# Substitutions in an antibody Fv against a DUF2218 protein

The target was a DUF2218 domain-containing protein from Sedimenticola thiotaurini. Its site lay across several strands and their neighboring loops, mixing charged side chains with aromatics and prolines.

Target sequence: MMTVTHIATGTGDIYLKKLCHYFARQVPATYSGTKARIEFPFAPCYIDIDQRQMKISIETDNQDALTEAENRLTEQLARLTQQDASTIRWVRSEPL

Starting Fv: VH: EVQLVESGGGLVQPGGSLRLSCAASGFTFSRYSMSWVRQAPGKGLEWVANIDHIFGFIYYLDSLKGRFTISRDNAKNSLYLQMNSLRAEDTAVYYCARERRGYRAIFDPWGQGTLVTVSS VL: DIQMTQSPSSLSASVGDRVTITCRASQGISNYLAWYQQKPGKAPKLLLYAASTLQSGVPSRFSGSGSGTDFTLTISSLQPEDFATYYCQQYSGRPPTFGQGTKVEIK

Predicted structure:
Amino acid sequence: MMTVTHIATGTGDIYLKKLCHYFARQVPATYSGTKARIEFPFAPCYIDIDQRQMKISIETDNQDALTEAENRLTEQLARLTQQDASTIRWVRSEPL
Amino acid sequence: EVQLVESGGGLVQPGGSLRLSCAASGFTFSRYSMSWVRQAPGKGLEWVANIDHIFGFIYYLDSLKGRFTISRDNAKNSLYLQMNSLRAEDTAVYYCARERRGYRAIFDPWGQGTLVTVSS
Amino acid sequence: DIQMTQSPSSLSASVGDRVTITCRASQGISNYLAWYQQKPGKAPKLLLYAASTLQSGVPSRFSGSGSGTDFTLTISSLQPEDFATYYCQQYSGRPPTFGQGTKVEIK
């Protein structure tokens, strides 16, 4: 089970750093250039950015764990982007 | 059947080098993060290093950083561990381990292991 | 690093006995704990993860409990093939760390 969100932004590099610094207080979080990994033990999270958007993907075999990770990331994304949480949309798919 | 087969172990003098290989079969290797875990004779298990499957981020046990290098070749379904400046305390059976998808550092399955003996 | 301490270091039990092995973490790890079985000369085999979730293909006589710092592996009715060393392992923090092992002898 995989879930993905895309955040349209020209400042994805700033958001990537802030997300990593926030979550590093709780779990291992690493970033290098335009890529990051936030290591929820139940759902490792991957961030990839370009000049126009930030892509966040999560994969796990547990639906409840996937929902928890989505919720925790959405809360911080809404705070960082100053957007309503309801505008952050996750699309679920089967992993390949 | 999921299989991991390690090779490249042997007897080496202190200060020497060895390269371990792990051949994977029975699963889509490129979709899994992989680890090396070692076990000194008669001792417990110690995690060595990990390489993730998405971006190839690499992590080492702090005490081994700079001496060991983990790598993978997805086209060859293979994981590697280059070990340099070997010391007596590196003597162990080295296991290749697949990380459970969607989790961090849950190992299933493990290979049979390859023995590295560092002795003068 | 999070230290994992198992108790006892070894035990002897008869076929059919209920066996309990404990594992204690040096700090809270929620339920991020796995159990492995290792037979002599063989690689470890995953038994449980998430403290109590049984891995596919593992007999139901194995069970796990606990959260936070104190965890238990139970074998409800020991079988001859359960002779092995058992390891707990936390995956809450980095590096992942293992307990020192508990050797179970059938006698």

All structures here were predicted, and the binding outcomes were computed from them rather than measured. Binder residues are marked heavy or light and numbered sequentially along each chain, not by an antibody scheme. Each mutant was compared with its parent, the best design at that point.

## CDR-H2 and the target's strands

The first substitution was heavy D52→H, at an aspartate that rested against target R37. The predicted outcome for binding was a steep decline. The mutant could not be placed reliably on the target, so there were no new contacts to read. Histidine is bulkier than aspartate and lacks its negative charge, and either difference could have made it a poor neighbor for the arginine.

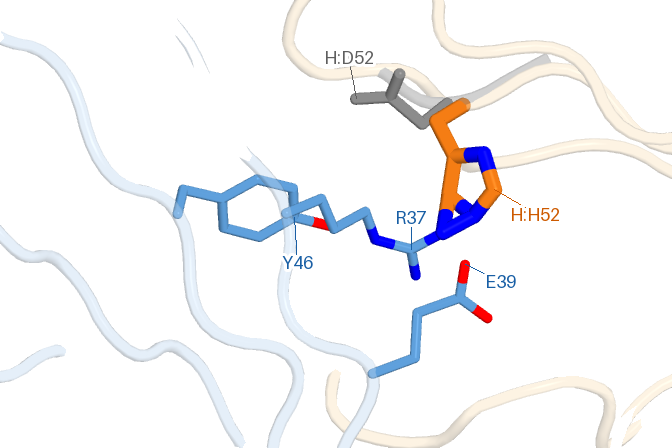
Heavy D52→H, with the old side chain in gray, the new one in orange, and target R37, E39 and Y46 in blue. Here and below, any dashes link polar atoms that lie close in one sampled model; the text goes by what most predictions agree on, which may be fewer bonds.

Heavy F57→H replaced a phenyl ring lying across target S32, K35, A36 and R37. Against the parent, the computed result was a large loss. Again no trustworthy binding arrangement emerged. Lysine and arginine have long hydrocarbon stems beneath their charged tips, so this patch probably suited a nonpolar ring better than a smaller, polar one.

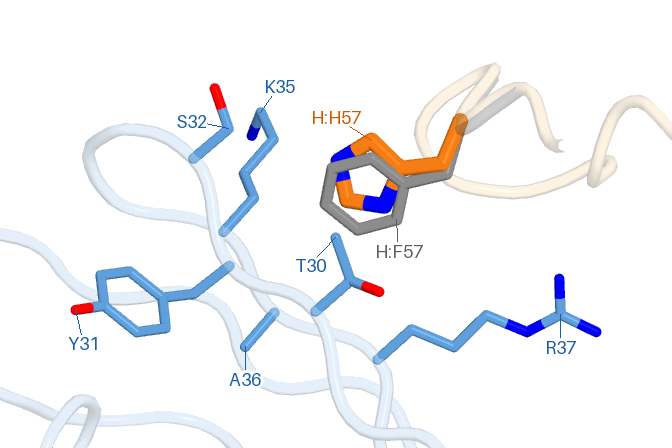
Heavy F57→H laid onto the parent's pose, with target T30, Y31, S32, K35, A36 and R37.

Heavy N50→L changed an asparagine that only grazed target R37. With leucine, the binder was predicted to grip the target better, and this mutant became the parent. Leucine also only grazed the arginine, but its neighbors gained contacts: heavy F57 reached target T30 and Y31, and heavy Y59 settled against target R37. Meanwhile, heavy R101 left target P95, and heavy R104 lost its hydrogen bond to the backbone of target E39. The benefit was probably indirect, through better seating of CDR-H2.

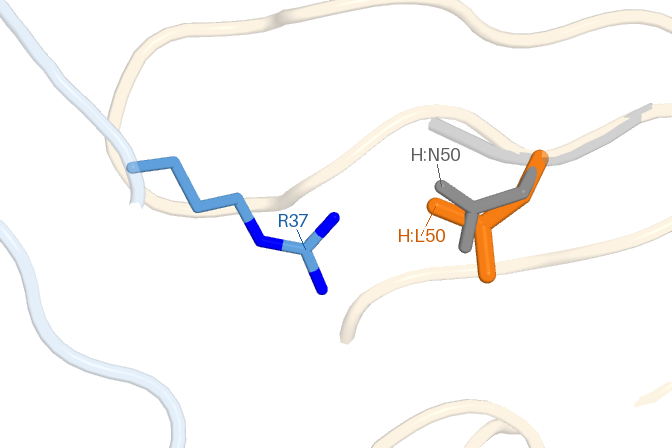
Heavy N50→L beside target R37.

Heavy L50→E put an acid in place of that leucine, at the fringe of target R37. This variant was expected to bind about equally well, so leucine stayed. Glutamate formed a salt bridge with target R37, but heavy E99 lost its own bridge to that residue. Light R94 also brought its positive charge near the same arginine, and heavy R104 came off target P28. The mutant seems mostly to have traded one ion pair for another.

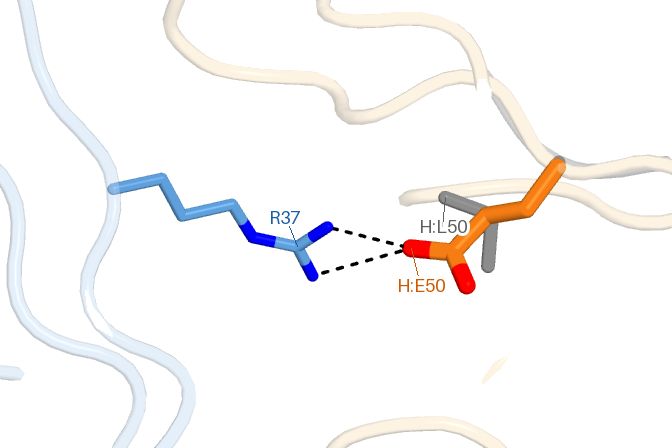
Heavy L50→E beside target R37.

Next came heavy Y59→K. The tyrosine lay against target T30 and R37 and hydrogen-bonded to both, as well as to target E39. The modelled outcome was a sharp decline in binding. Lysine kept only the packing and hydrogen bond with target T30. It likely could not reproduce the ring's broad contact, and its positive charge may have been unwelcome near target R37.

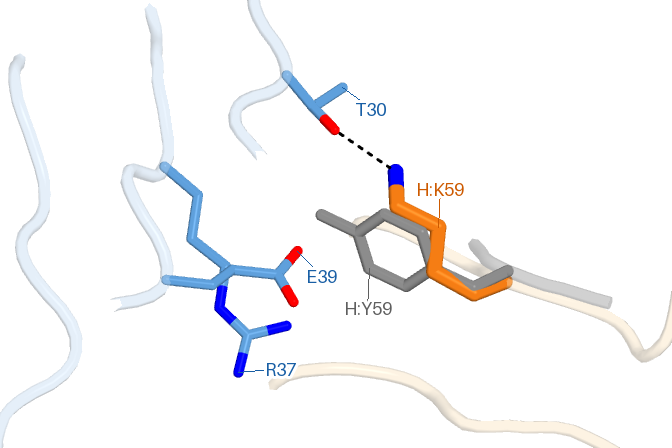
Heavy Y59→K with target T30, R37 and E39.

## The CDR3 loops and the base of CDR-H2

Heavy Y103→R replaced a CDR-H3 tyrosine that touched target F42 and D61 and hydrogen-bonded to the latter. Relative to the parent, the predicted outcome was a gain, and the substitution was carried forward. Arginine formed a salt bridge with target D61, while heavy G102 added a backbone-to-backbone hydrogen bond to the same residue. Heavy D52 gained packing and a hydrogen bond with target Y46. In exchange, heavy E99 lost its bridge to target R37, and heavy R104 lost its contact with target P28 and its backbone bond to target P41. Replacing the rigid ring with a more polar side chain may have let the interface resettle, so the new salt bridge need not have been the cause.

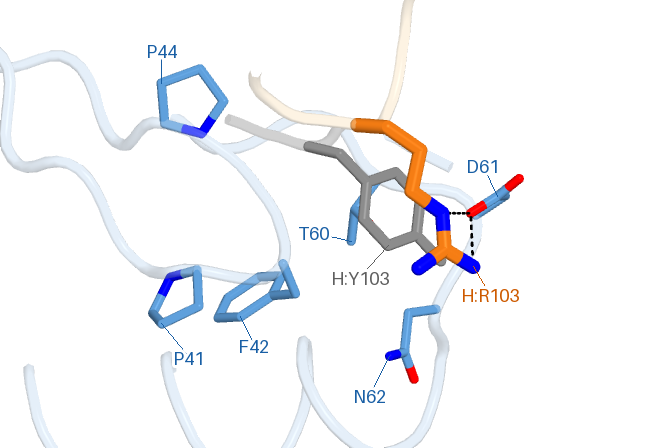
Heavy Y103→R with target P41, F42, P44, T60, D61 and N62.

Heavy L50→P changed the leucine that skimmed target R37. With proline, the binder was modelled as gripping far worse. Proline made no consistent target contact, heavy D52 came away from target Y46, and heavy Y59 lost its hydrogen bond to target T30. New contacts from heavy R103, light Y91 and light R94 did not compensate. Proline restricts the backbone and lacks an amide hydrogen, so it probably distorted the strand leading into CDR-H2.

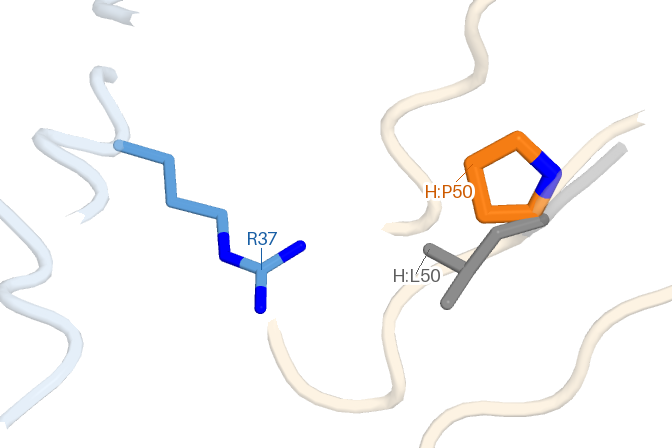
Heavy L50→P beside target R37.

Light Y91→H altered a CDR-L3 tyrosine that, in this parent, just brushed target P41. The variant was predicted to bind better and became the parent. Histidine's contact with that proline was equally faint, and heavy G102 lost its backbone bond to target D61. The contacts did not explain this gain.

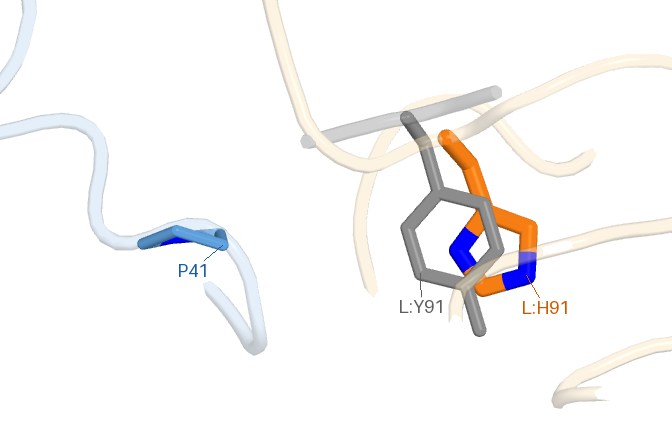
Light Y91→H beside target P41.

## Around target Y46, E59 and P41

In heavy F55→Y, a hydroxyl was added to a CDR-H2 ring nestled against target K35, Y46, I47 and D48. The computed outcome was essentially no change in binding, and phenylalanine stayed. Tyrosine kept all those contacts except target I47, while heavy R101 stopped packing against target E59. The shared aromatic ring presumably did most of the work.

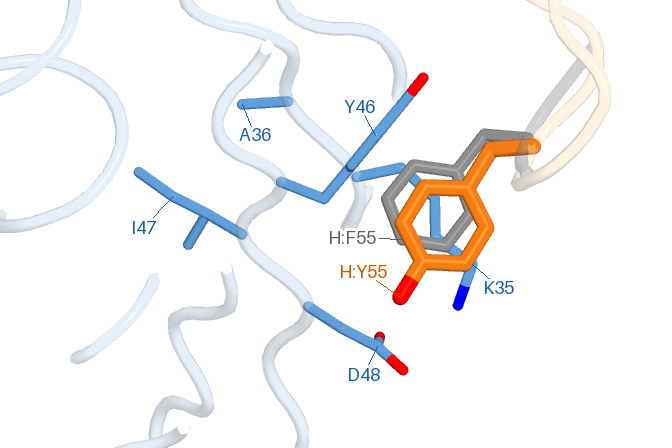
Heavy F55→Y with target K35, A36, Y46, I47 and D48.

Heavy R101→I removed a CDR-H3 arginine that lay along target E59, formed a salt bridge with it, and hydrogen-bonded to the backbone of target L96. Compared with the parent, the prediction was a loss. Isoleucine still touched target E59 but could make neither polar interaction. Heavy R31 picked up a bond to the backbone of target L96, which left the missing salt bridge as the likeliest cost.

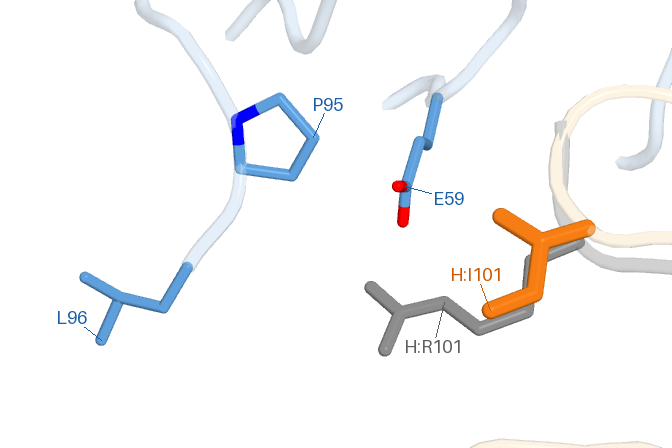
Heavy R101→I with target E59, P95 and L96.

Light S92→W greatly enlarged a CDR-L3 residue that hardly reached target P41. With tryptophan, the predicted grip was about the same, so serine was retained. The indole did pack against the proline, and heavy G102 regained its backbone bond to target D61. Extra contact there apparently added little, perhaps because light Y32 already covered target P41.

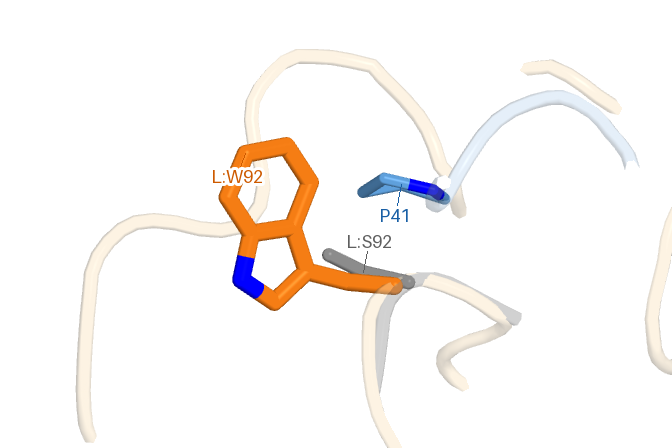
Light S92→W beside target P41.

Heavy I54→V trimmed a CDR-H2 side chain that leaned on target Y46. The variant was expected to bind about as well as the parent, which was kept. Valine preserved the contact, suggesting that either branched, nonpolar side chain was enough.

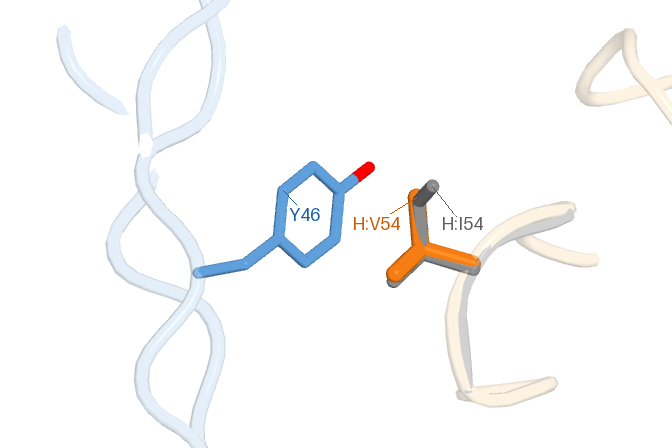
Heavy I54→V beside target Y46.

## Across the heavy-chain loops

The substitution heavy F57→N removed a ring that by then spanned target T30, Y31, S32, K35, A36 and R37. The predicted outcome was a severe decline in binding. As with histidine, the mutant had no dependable placement on the target. Both results suggested that this patch called for a broad, nonpolar surface.

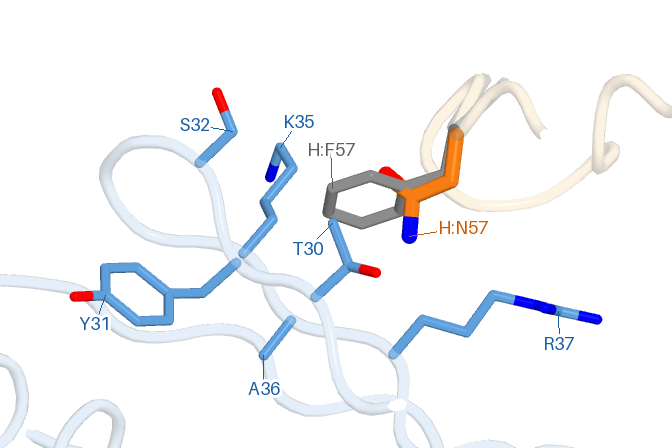
Heavy F57→N laid onto the parent's pose, with target T30, Y31, S32, K35, A36 and R37.

Heavy R31→Y replaced a CDR-H1 arginine that had only marginal contact with target L96 in the parent. The computed result was a wash, and arginine stayed. Tyrosine found no lasting contact with the target, so this peripheral position probably contributed little either way.

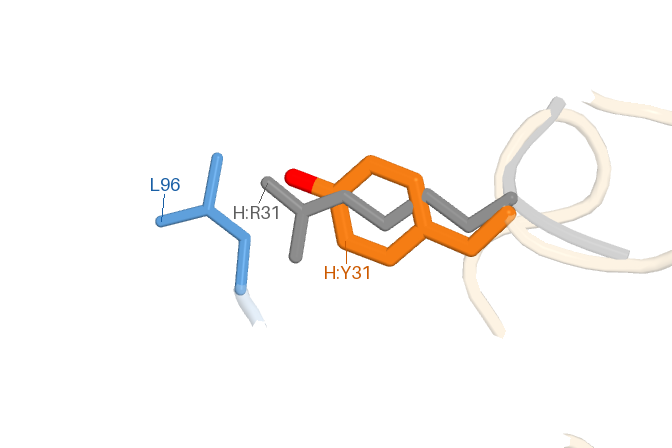
Heavy R31→Y with target L96.

Heavy R103→N changed the arginine that was salt-bridged to target D61. With asparagine, the modelled grip was about the same, and the parent was retained. Asparagine only skimmed target F42, A43, P44 and D61. However, heavy R100 formed a salt bridge with target D61, and heavy G102 regained its backbone bond there. These neighbors probably compensated for the missing charge.

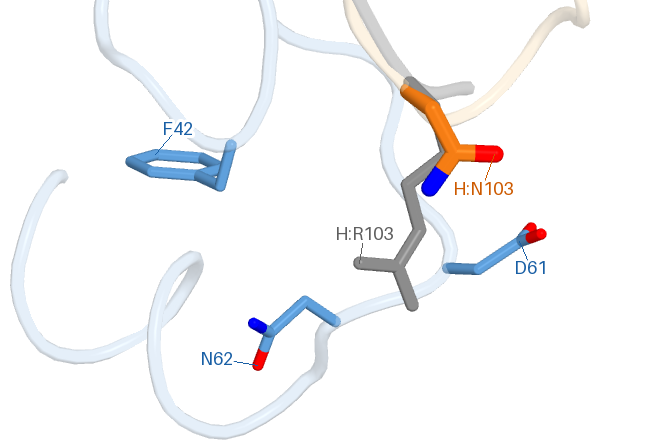
Heavy R103→N with target F42, D61 and N62.

## The whole interface

The best design carried heavy N50→L, heavy Y103→R and light Y91→H. It was predicted to bind far better than the starting Fv, with a confidently modelled interface.

Final Fv: VH: EVQLVESGGGLVQPGGSLRLSCAASGFTFSRYSMSWVRQAPGKGLEWVALIDHIFGFIYYLDSLKGRFTISRDNAKNSLYLQMNSLRAEDTAVYYCARERRGRRAIFDPWGQGTLVTVSS VL: DIQMTQSPSSLSASVGDRVTITCRASQGISNYLAWYQQKPGKAPKLLLYAASTLQSGVPSRFSGSGSGTDFTLTISSLQPEDFATYYCQQHSGRPPTFGQGTKVEIK

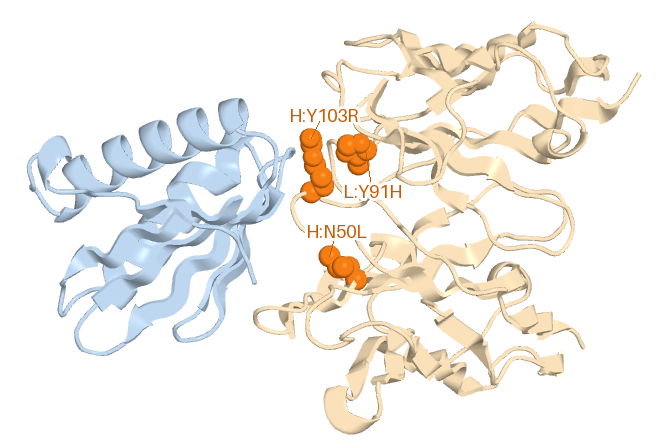
The final complex, with the target in pale blue, the binder in pale orange, and the side chains that differ from the start as orange spheres.

Over the target's strands, the predictions favored an aromatic CDR-H2: phenylalanine at heavy 57, a hydrogen-bonding tyrosine at heavy 59, and either ring at heavy 55. Alongside these they favored a small acid at heavy 52, near target R37 and Y46, and accepted isoleucine or valine at heavy 54. Leucine was preferred to asparagine at heavy 50, with glutamate about as good as leucine.

For the target's acids, the models favored positive partners, most clearly heavy R101 at target E59. Heavy R104 and light R94 paired with target E39, though neither was varied. Near target D61, arginine did better than tyrosine at heavy 103, and asparagine served about as well as arginine. Beside target P41, histidine was preferred to tyrosine at light 91, while added aromatic bulk at light 92 brought no predicted benefit.

The changes to avoid, by these predictions, were smaller polar residues at heavy 57, histidine at heavy 52, lysine at heavy 59, proline at heavy 50, and a nonpolar replacement for heavy R101.